# Fitting a nanobody to a bacterial dodecin domain

The surface this nanobody covers consists of a helix, a neighbouring strand and nearby loops on a bacterial dodecin domain-containing protein. All structures and binding outcomes here are computed by a model, not measured in the lab.

Target: MKIETKYSYEKTWSLTSEADLLKIIAEEVGDADPEGTLVYIKEVIKTGKEITVGSCKFRVKKEEK

Starting nanobody: DVQLVESGGGLVQAGGSLRLSCAASGFTFSIVTEYWGRQAPGKGREWVSGINLRDGKTYYASSVKGRFTISRDNAKNTLYLQMNNLKPEDTALYYCATLVLIEGPIPILKYYWGQGTQVTVSS

Folding the sequences together gives this model.
């Protein structure tokens, strides 16, 4: 699963590594278990939804074809 | 709105036990994870233990593993921390925190924090 993020002050989505996703979660919501939180985020966004984590949105990168 | 109220703190001698409670009320959204944290004088905040409500997995800081046990009573919406073999270095303000999913057009993950309960362990 490829995941993109976009901060509220950004115009475009960026493909984001798993390591950086964990950093964003820890920074944005003060999470003691960002790995467990990321598992839950993946469950929400795999349905096609976005999710907001602090000032940052997460989504699955859509396939072009 | 969400309210978290901790209780069960106090003064105890080293080697003793305490059980902390965190009563949650005002929930109109899904709880993802619940945590206990602590802050000792002159130190930063430290996560102590957590429980994921979806799969029941528990997490412990290495400093408390084997001595502390997190549990939850879903009927009472209450989180517990059983603390055994307490040491003076466990002295801290203990607080609970909950990570919740707020449903809406774009779901939001947010933490709520309790005010804390003091635990003091004398040598």
């Amino acid at each position: 699963m490829k995941i993109e993020t976009k901060y509220s002050y950004e115009k475009t989505w960026s493909l984001t590594s798993e390591a950086d996703l964990l950093k964003i979660i820890a920074e944005e919501v003060g999470d003691a278990d960002p790995e467990g939180t990321l598992v839950y985020i993946k469950e929400v966004i795999k349905t096609g939804k976005e999710i907001t984590v602090g000032s940052c949105k997460f989504r699955v990168k859509k396939e072009e074809k | 709105d969400v309210q978290l109220v901790e209780s069960g703190g106090g003064l105890v001698q080293a080697g003793g036990s305490l059980r902390l409670s965190c009563a949650a009320s005002g929930f109109t959204f899904s709880i993802v994870t619940e945590y206990w944290g602590r802050q000792a004088p002159g130190k930063g905040r430290e996560w102590v233990s957590g429980i994921n409500l979806r799969d029941g997995k528990t997490y412990y800081a290495s400093s408390v593993k084997g001595r502390f046990t997190i549990s939850r009573d879903n009927a009472k919406n209450t989180l517990y921390l059983q603390m055994n073999n307490l040491k003076p270095e466990d002295t801290a303000l203990y607080y609970c925190a909950t990570l919740v999913l707020i449903e809406g057009p774009i779901p939001i993950l947010k933490y709520y924090w309790g005010q804390g309960t003091q635990v003091t362990v004398s040598s």

Numbering runs sequentially along each chain, not by an antibody scheme. Every swap is in the binder and is made on the baseline, the best design so far.

## L101V+I106Y+I108N

Q: In the CDR3 loop, L101, I106 and I108 touch target Y40, E50 and T52, respectively. What happens with L101V+I106Y+I108N?

A: The variant ranks lower. The model cannot place it reliably, and no single swap can be blamed.

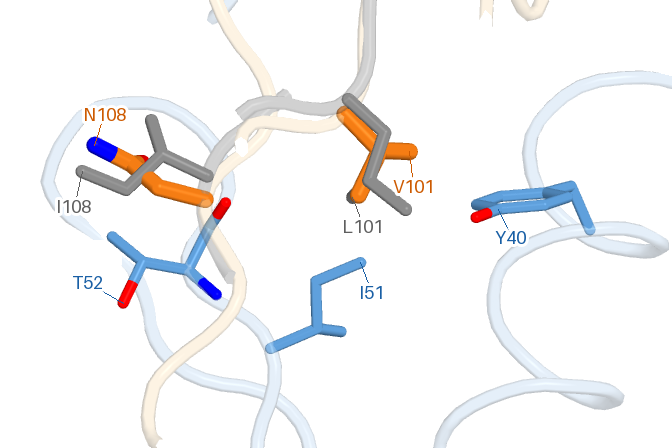
L101V and I108N near target Y40, I51 and T52, with old side chains gray, new ones orange and target residues blue. Here and below, any dashes link polar atoms that lie close in one sampled model; the text counts only contacts that most of the models share.

## P107L

Q: CDR3's P107 makes a backbone hydrogen bond with target T52. Does P107L matter?

A: The ranking hardly moves, so proline stays. Leucine keeps that bond and reaches target K49 and I51. Losses elsewhere may offset this: binder Y35's hydrogen bond to target D31, and binder I106's contact with target E50.

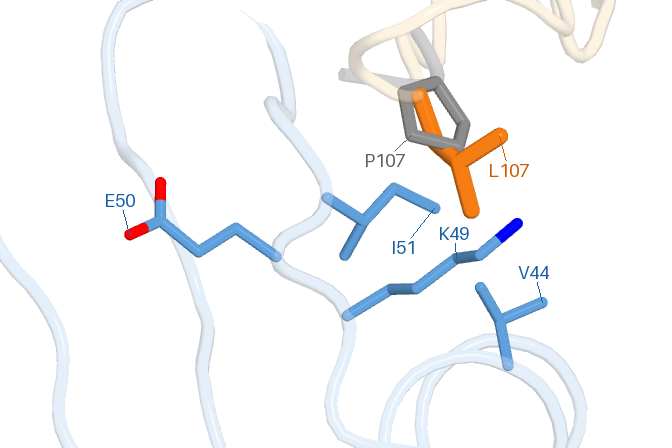
P107L beside target K49, E50 and I51.

## Y111R

Q: CDR3's Y111 lies against target V29 and D31, hydrogen bonding to the latter. How does Y111R fare?

A: It is predicted to diminish binding. No dependable pose emerges, but attraction to acidic D31 may not repay putting a charge beside nonpolar V29.

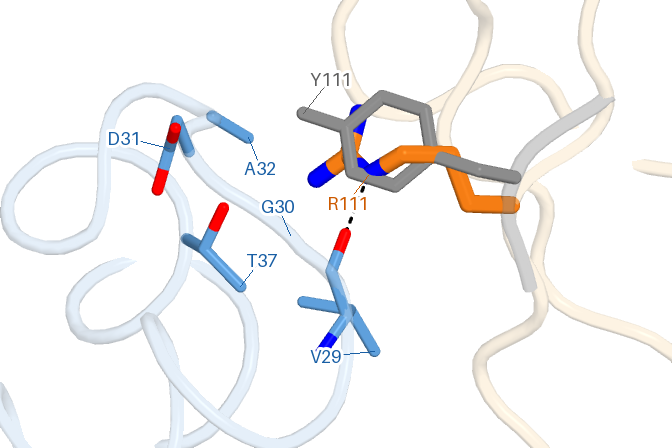
Y111R near target V29 and D31.

## L101I

Q: Binder L101 rests on Y40 of the target helix. What does L101I do?

A: It ranks level with the baseline and is not kept. Isoleucine touches the same ring, apparently doing the same job.

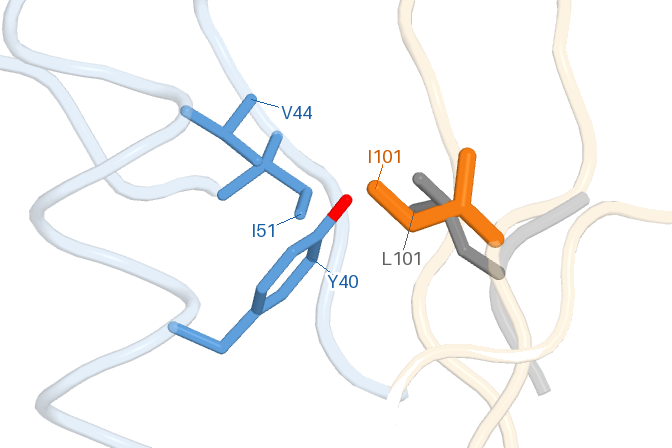
L101I with target Y40, V44 and I51.

## Y59W

Q: CDR2's Y59 touches and hydrogen bonds to target D33. What follows from Y59W?

A: Predicted binding is about the same, and tyrosine stays. Tryptophan gives up the bond and leans on target A32, suggesting that this polar contact is replaceable.

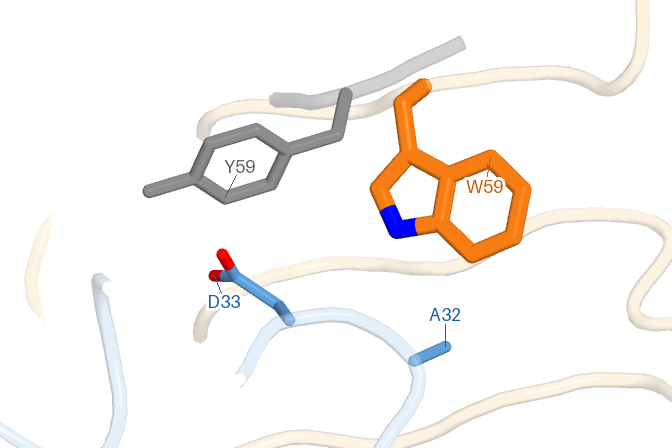
Y59W beside target A32 and D33.

## Y35W

Q: CDR1's Y35 hydrogen bonds to target D31 and meets target A32 and D33. How does Y35W compare?

A: It is expected to be a weaker binder. Its placement is uncertain, but the larger ring may crowd this loop, and it lacks tyrosine's hydroxyl.

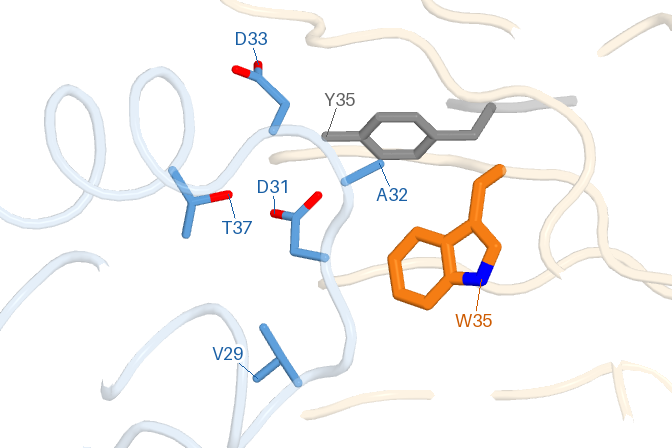
Y35W near target D31, A32 and D33.

## Y111V

Q: Binder Y111 spans target V29 and D31. What if Y111V shrinks it?

A: The ranking is essentially unchanged, so the baseline stands. Valine touches only V29, implying that the ring and its hydrogen bond are dispensable.

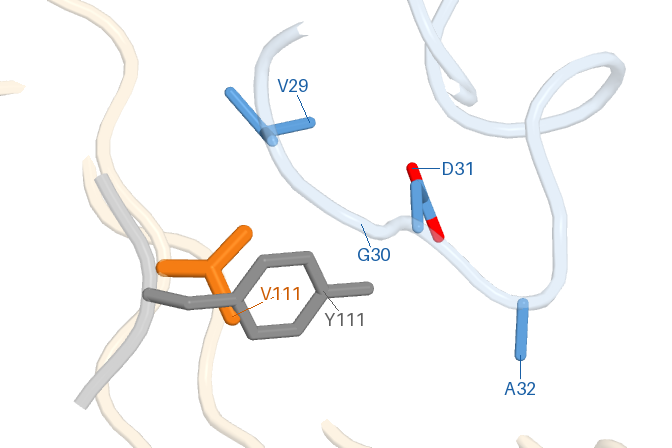
Y111V next to target V29 and D31.

## I106Q

Q: Binder I106 sits against target E50. Does the polar swap I106Q make a difference?

A: It ranks about the same and is set aside. Glutamine makes no lasting contact, while binder P107 picks up target K49 and E50, perhaps compensating.

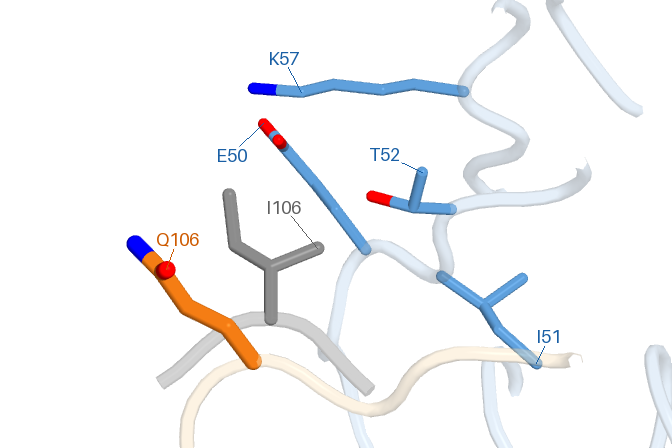
I106Q near target E50, I51 and T52.

## Y59V+L99V+E103R

Q: Binder Y59 bonds to target D33. In CDR3, L99 touches target T37, while E103 has no regular partner. What comes of Y59V+L99V+E103R?

A: Binding is predicted to diminish, with no reliable pose. The shorter valines could leave gaps, but their effects cannot be separated from the charge reversal.

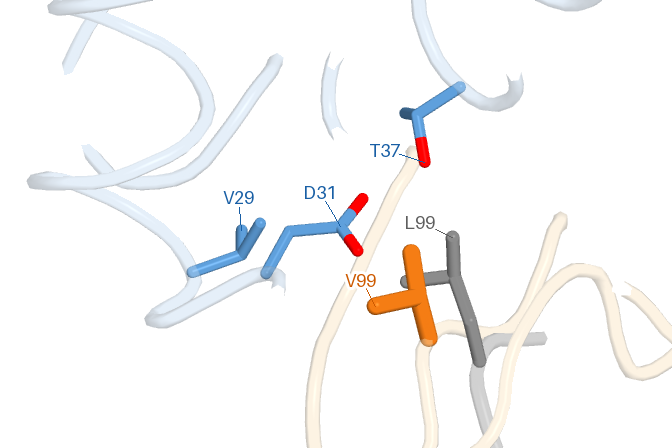
L99V with target V29, D31 and T37.

## I106V+L109F

Q: Binder I106 touches target E50. Binder L109 nestles among target Y40, I41, I51 and V53, its backbone bonded to target T52. How does I106V+L109F rank?

A: Lower, and without a trustworthy pose. Since position 106 tolerates glutamine, the likelier cause is phenylalanine crowding the space between helix and strand, though neither swap is tested alone.

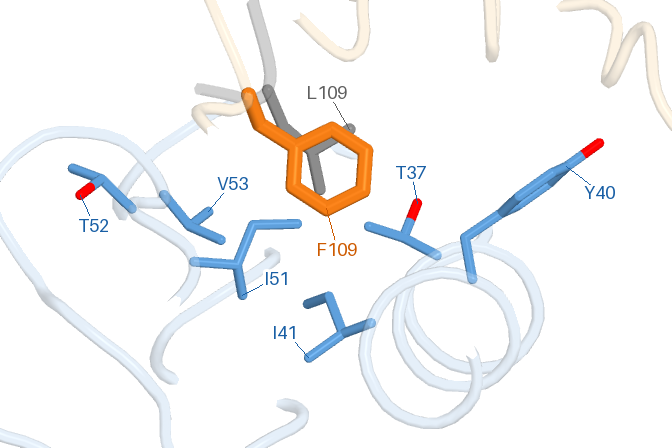
L109F among target Y40, I41, I51 and V53.

## R54Y+P107L+Y111D

Q: CDR2's R54 touches target Y40 and forms a salt bridge with target E43. Binder P107 bonds to target T52, and binder Y111 covers target V29 and D31. What does R54Y+P107L+Y111D bring?

A: It ranks higher and becomes the baseline. Y54 keeps target Y40 without the salt bridge, L107 adds target K49 and I51, and D111 retains only target V29. Binder L101 and I106 lose their contacts with target Y40 and E50. P107L alone was neutral, and these contacts do not clearly explain the gain.

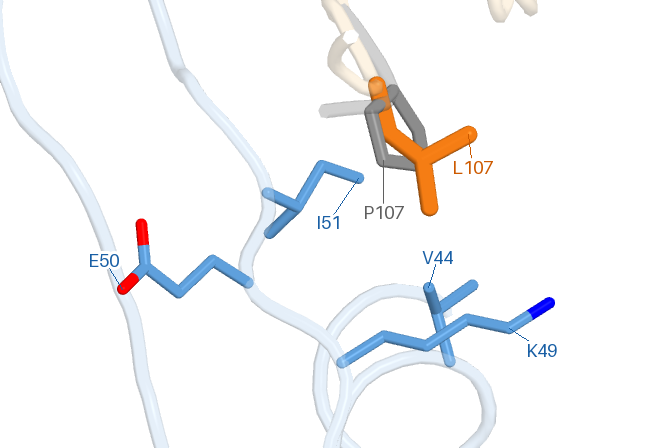
P107L alongside target K49 and I51.

## D111L

Q: Binder D111 touches only target V29. What is the effect of D111L?

A: It is predicted to boost binding greatly and is carried forward. Leucine contacts target V29 and D31, while binder Y35 gains packing against D31 and binder L99 leaves V29. The swap probably relieves repulsion between two aspartates and gives V29 a nonpolar partner.

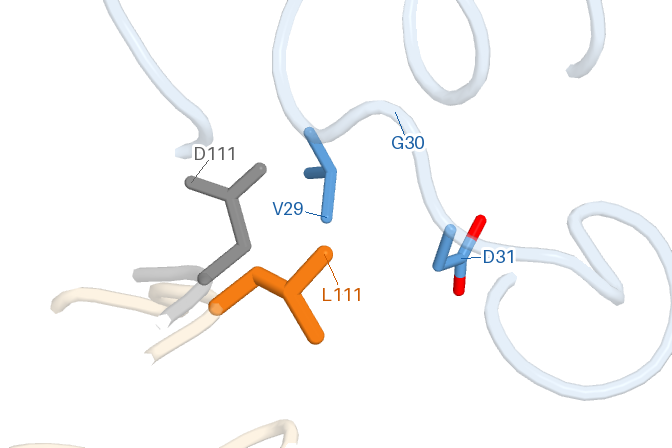
D111L beside target V29, G30 and D31.

## Y54R+L111I

Q: Binder Y54 touches target Y40 and now hydrogen bonds to the backbone of target G36. Binder L111 meets target V29 and D31. Where does Y54R+L111I land?

A: Far lower. Arginine keeps Y40 but not the hydrogen bond, and isoleucine reaches only V29, which binder L99 regains. Binder Y35 and framework W47 also stop packing against target D31. A looser fit around that loop may contribute, though either swap could be responsible.

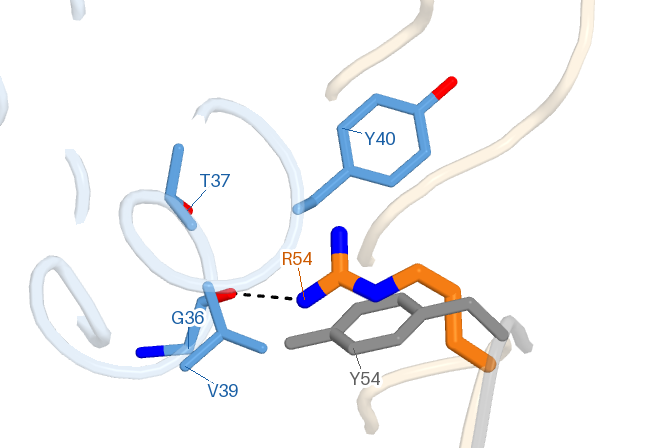
Y54R near target G36 and Y40.

## Y54F+L99I+L107F

Q: Binder Y54 engages target G36 and Y40, binder L99 meets target T37, and binder L107 lies on target K49 and I51. What about Y54F+L99I+L107F?

A: This is expected to be a much weaker binder. F54 loses the hydrogen bond but adds target V39 and E43, I99 shifts to target D31, and F107 adds target V44. Binder Y35 gains a bond to target D33's backbone, yet it stops packing against D31, as do binder W47 and L111. That loss may outweigh the additions.

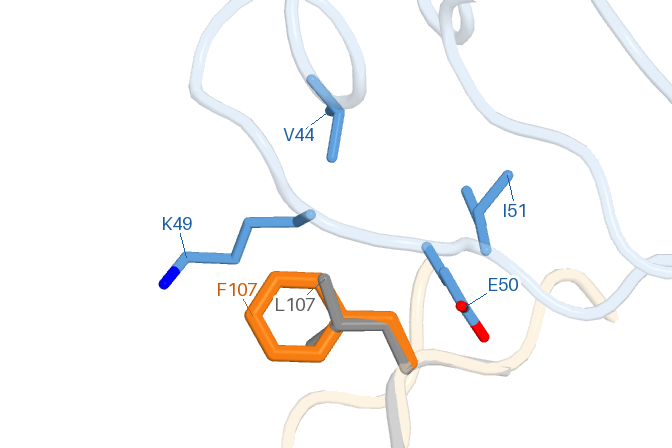
L107F with target V44, K49 and I51.

## L101I

Q: In this baseline, binder L101 rests on target I51. What does L101I do here?

A: It ranks far lower. Isoleucine touches target Y40 and I51, but binder L109 loses target Y40 and I41. Binder W47 trades packing on target D31 for a bond to target G30's backbone. The same swap was neutral earlier, so branching nearer the backbone seems to disturb neighbours only in some settings.

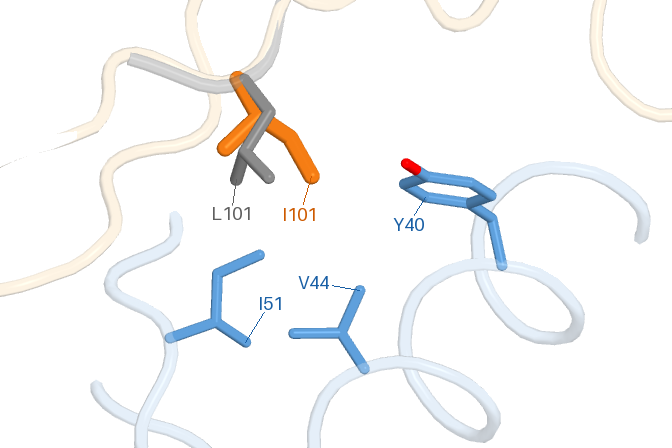
L101I near target Y40, V44 and I51.

## I106L+L109K

Q: Binder I106 grazes target T52, and binder L109 sits among target Y40, I41, I51 and V53. How does I106L+L109K fare?

A: It is predicted to diminish binding sharply, and the model finds no convincing placement. Burying lysine's charge in a hydrophobic groove is the plausible cause, although the swaps come together.

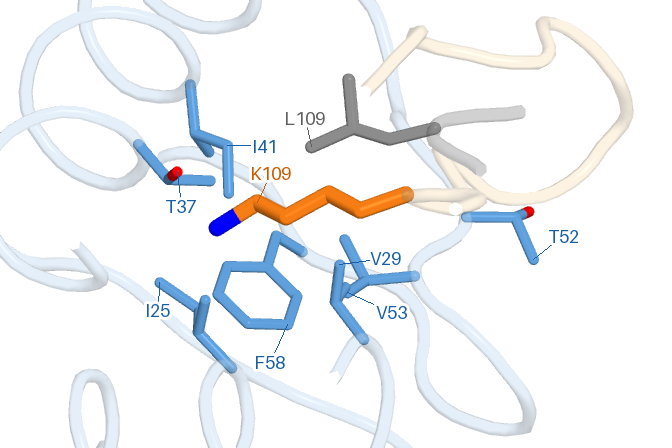
L109K laid onto the earlier design's pose, near target I41, T52 and V53.

## S30T+Y54S

Q: CDR1's S30 has no consistent contact, while binder Y54 engages target G36 and Y40. What results from S30T+Y54S?

A: The variant is expected to be a stronger binder, and both swaps are kept. T30 only brushes target Y40, and S54 holds no stable contact, so the contacts leave this gain unexplained.

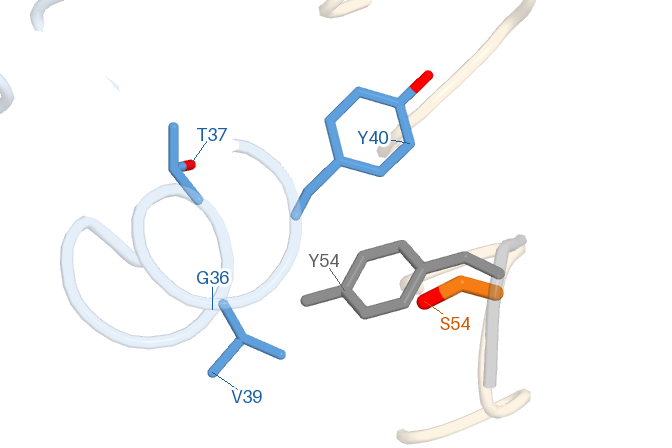
Y54S near target G36 and Y40.

## S30T+R54S+P107L+Y111L

The best design overall carries these swaps, ranks far higher than the start and has a confidently predicted interface.

Final nanobody: DVQLVESGGGLVQAGGSLRLSCAASGFTFTIVTEYWGRQAPGKGREWVSGINLSDGKTYYASSVKGRFTISRDNAKNTLYLQMNNLKPEDTALYYCATLVLIEGPILILKLYWGQGTQVTVSS

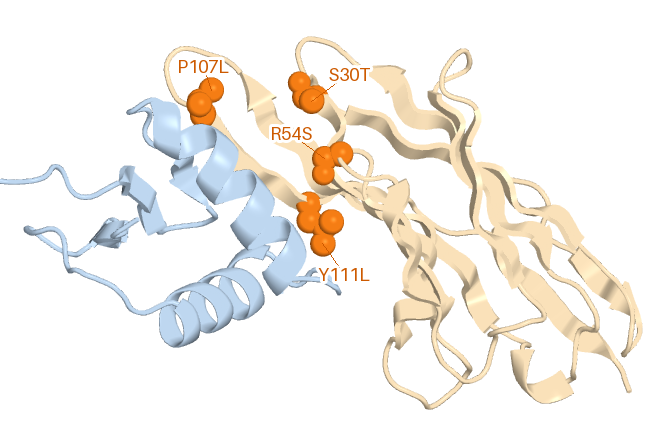
The whole final complex, target pale blue and binder pale orange, with side chains that differ from the start as orange spheres.

## What the target wants

The predictions favor leucines along CDR3. L109 fills the groove between the target's helix and strand, with L101 on target Y40 and I51 and L99 on target T37. Binder positions 107 and 109 pair their backbones with target T52. L111, beside target V29 and D31, gives the clearest single gain when it replaces aspartate.

Outside CDR3, binder Y35 and W47 hold aromatic rings against target D31 and A32, and binder V32 meets target Y40. Binder positions 59 and 106 tolerate some change, and position 54 can be small when paired with T30.

The predictions argue against charge at binder position 111, tryptophan at 35 and, depending on its surroundings, isoleucine at 101. Combined swaps also caution against a ring or a charge at 109, and against loosening the packing around target D31.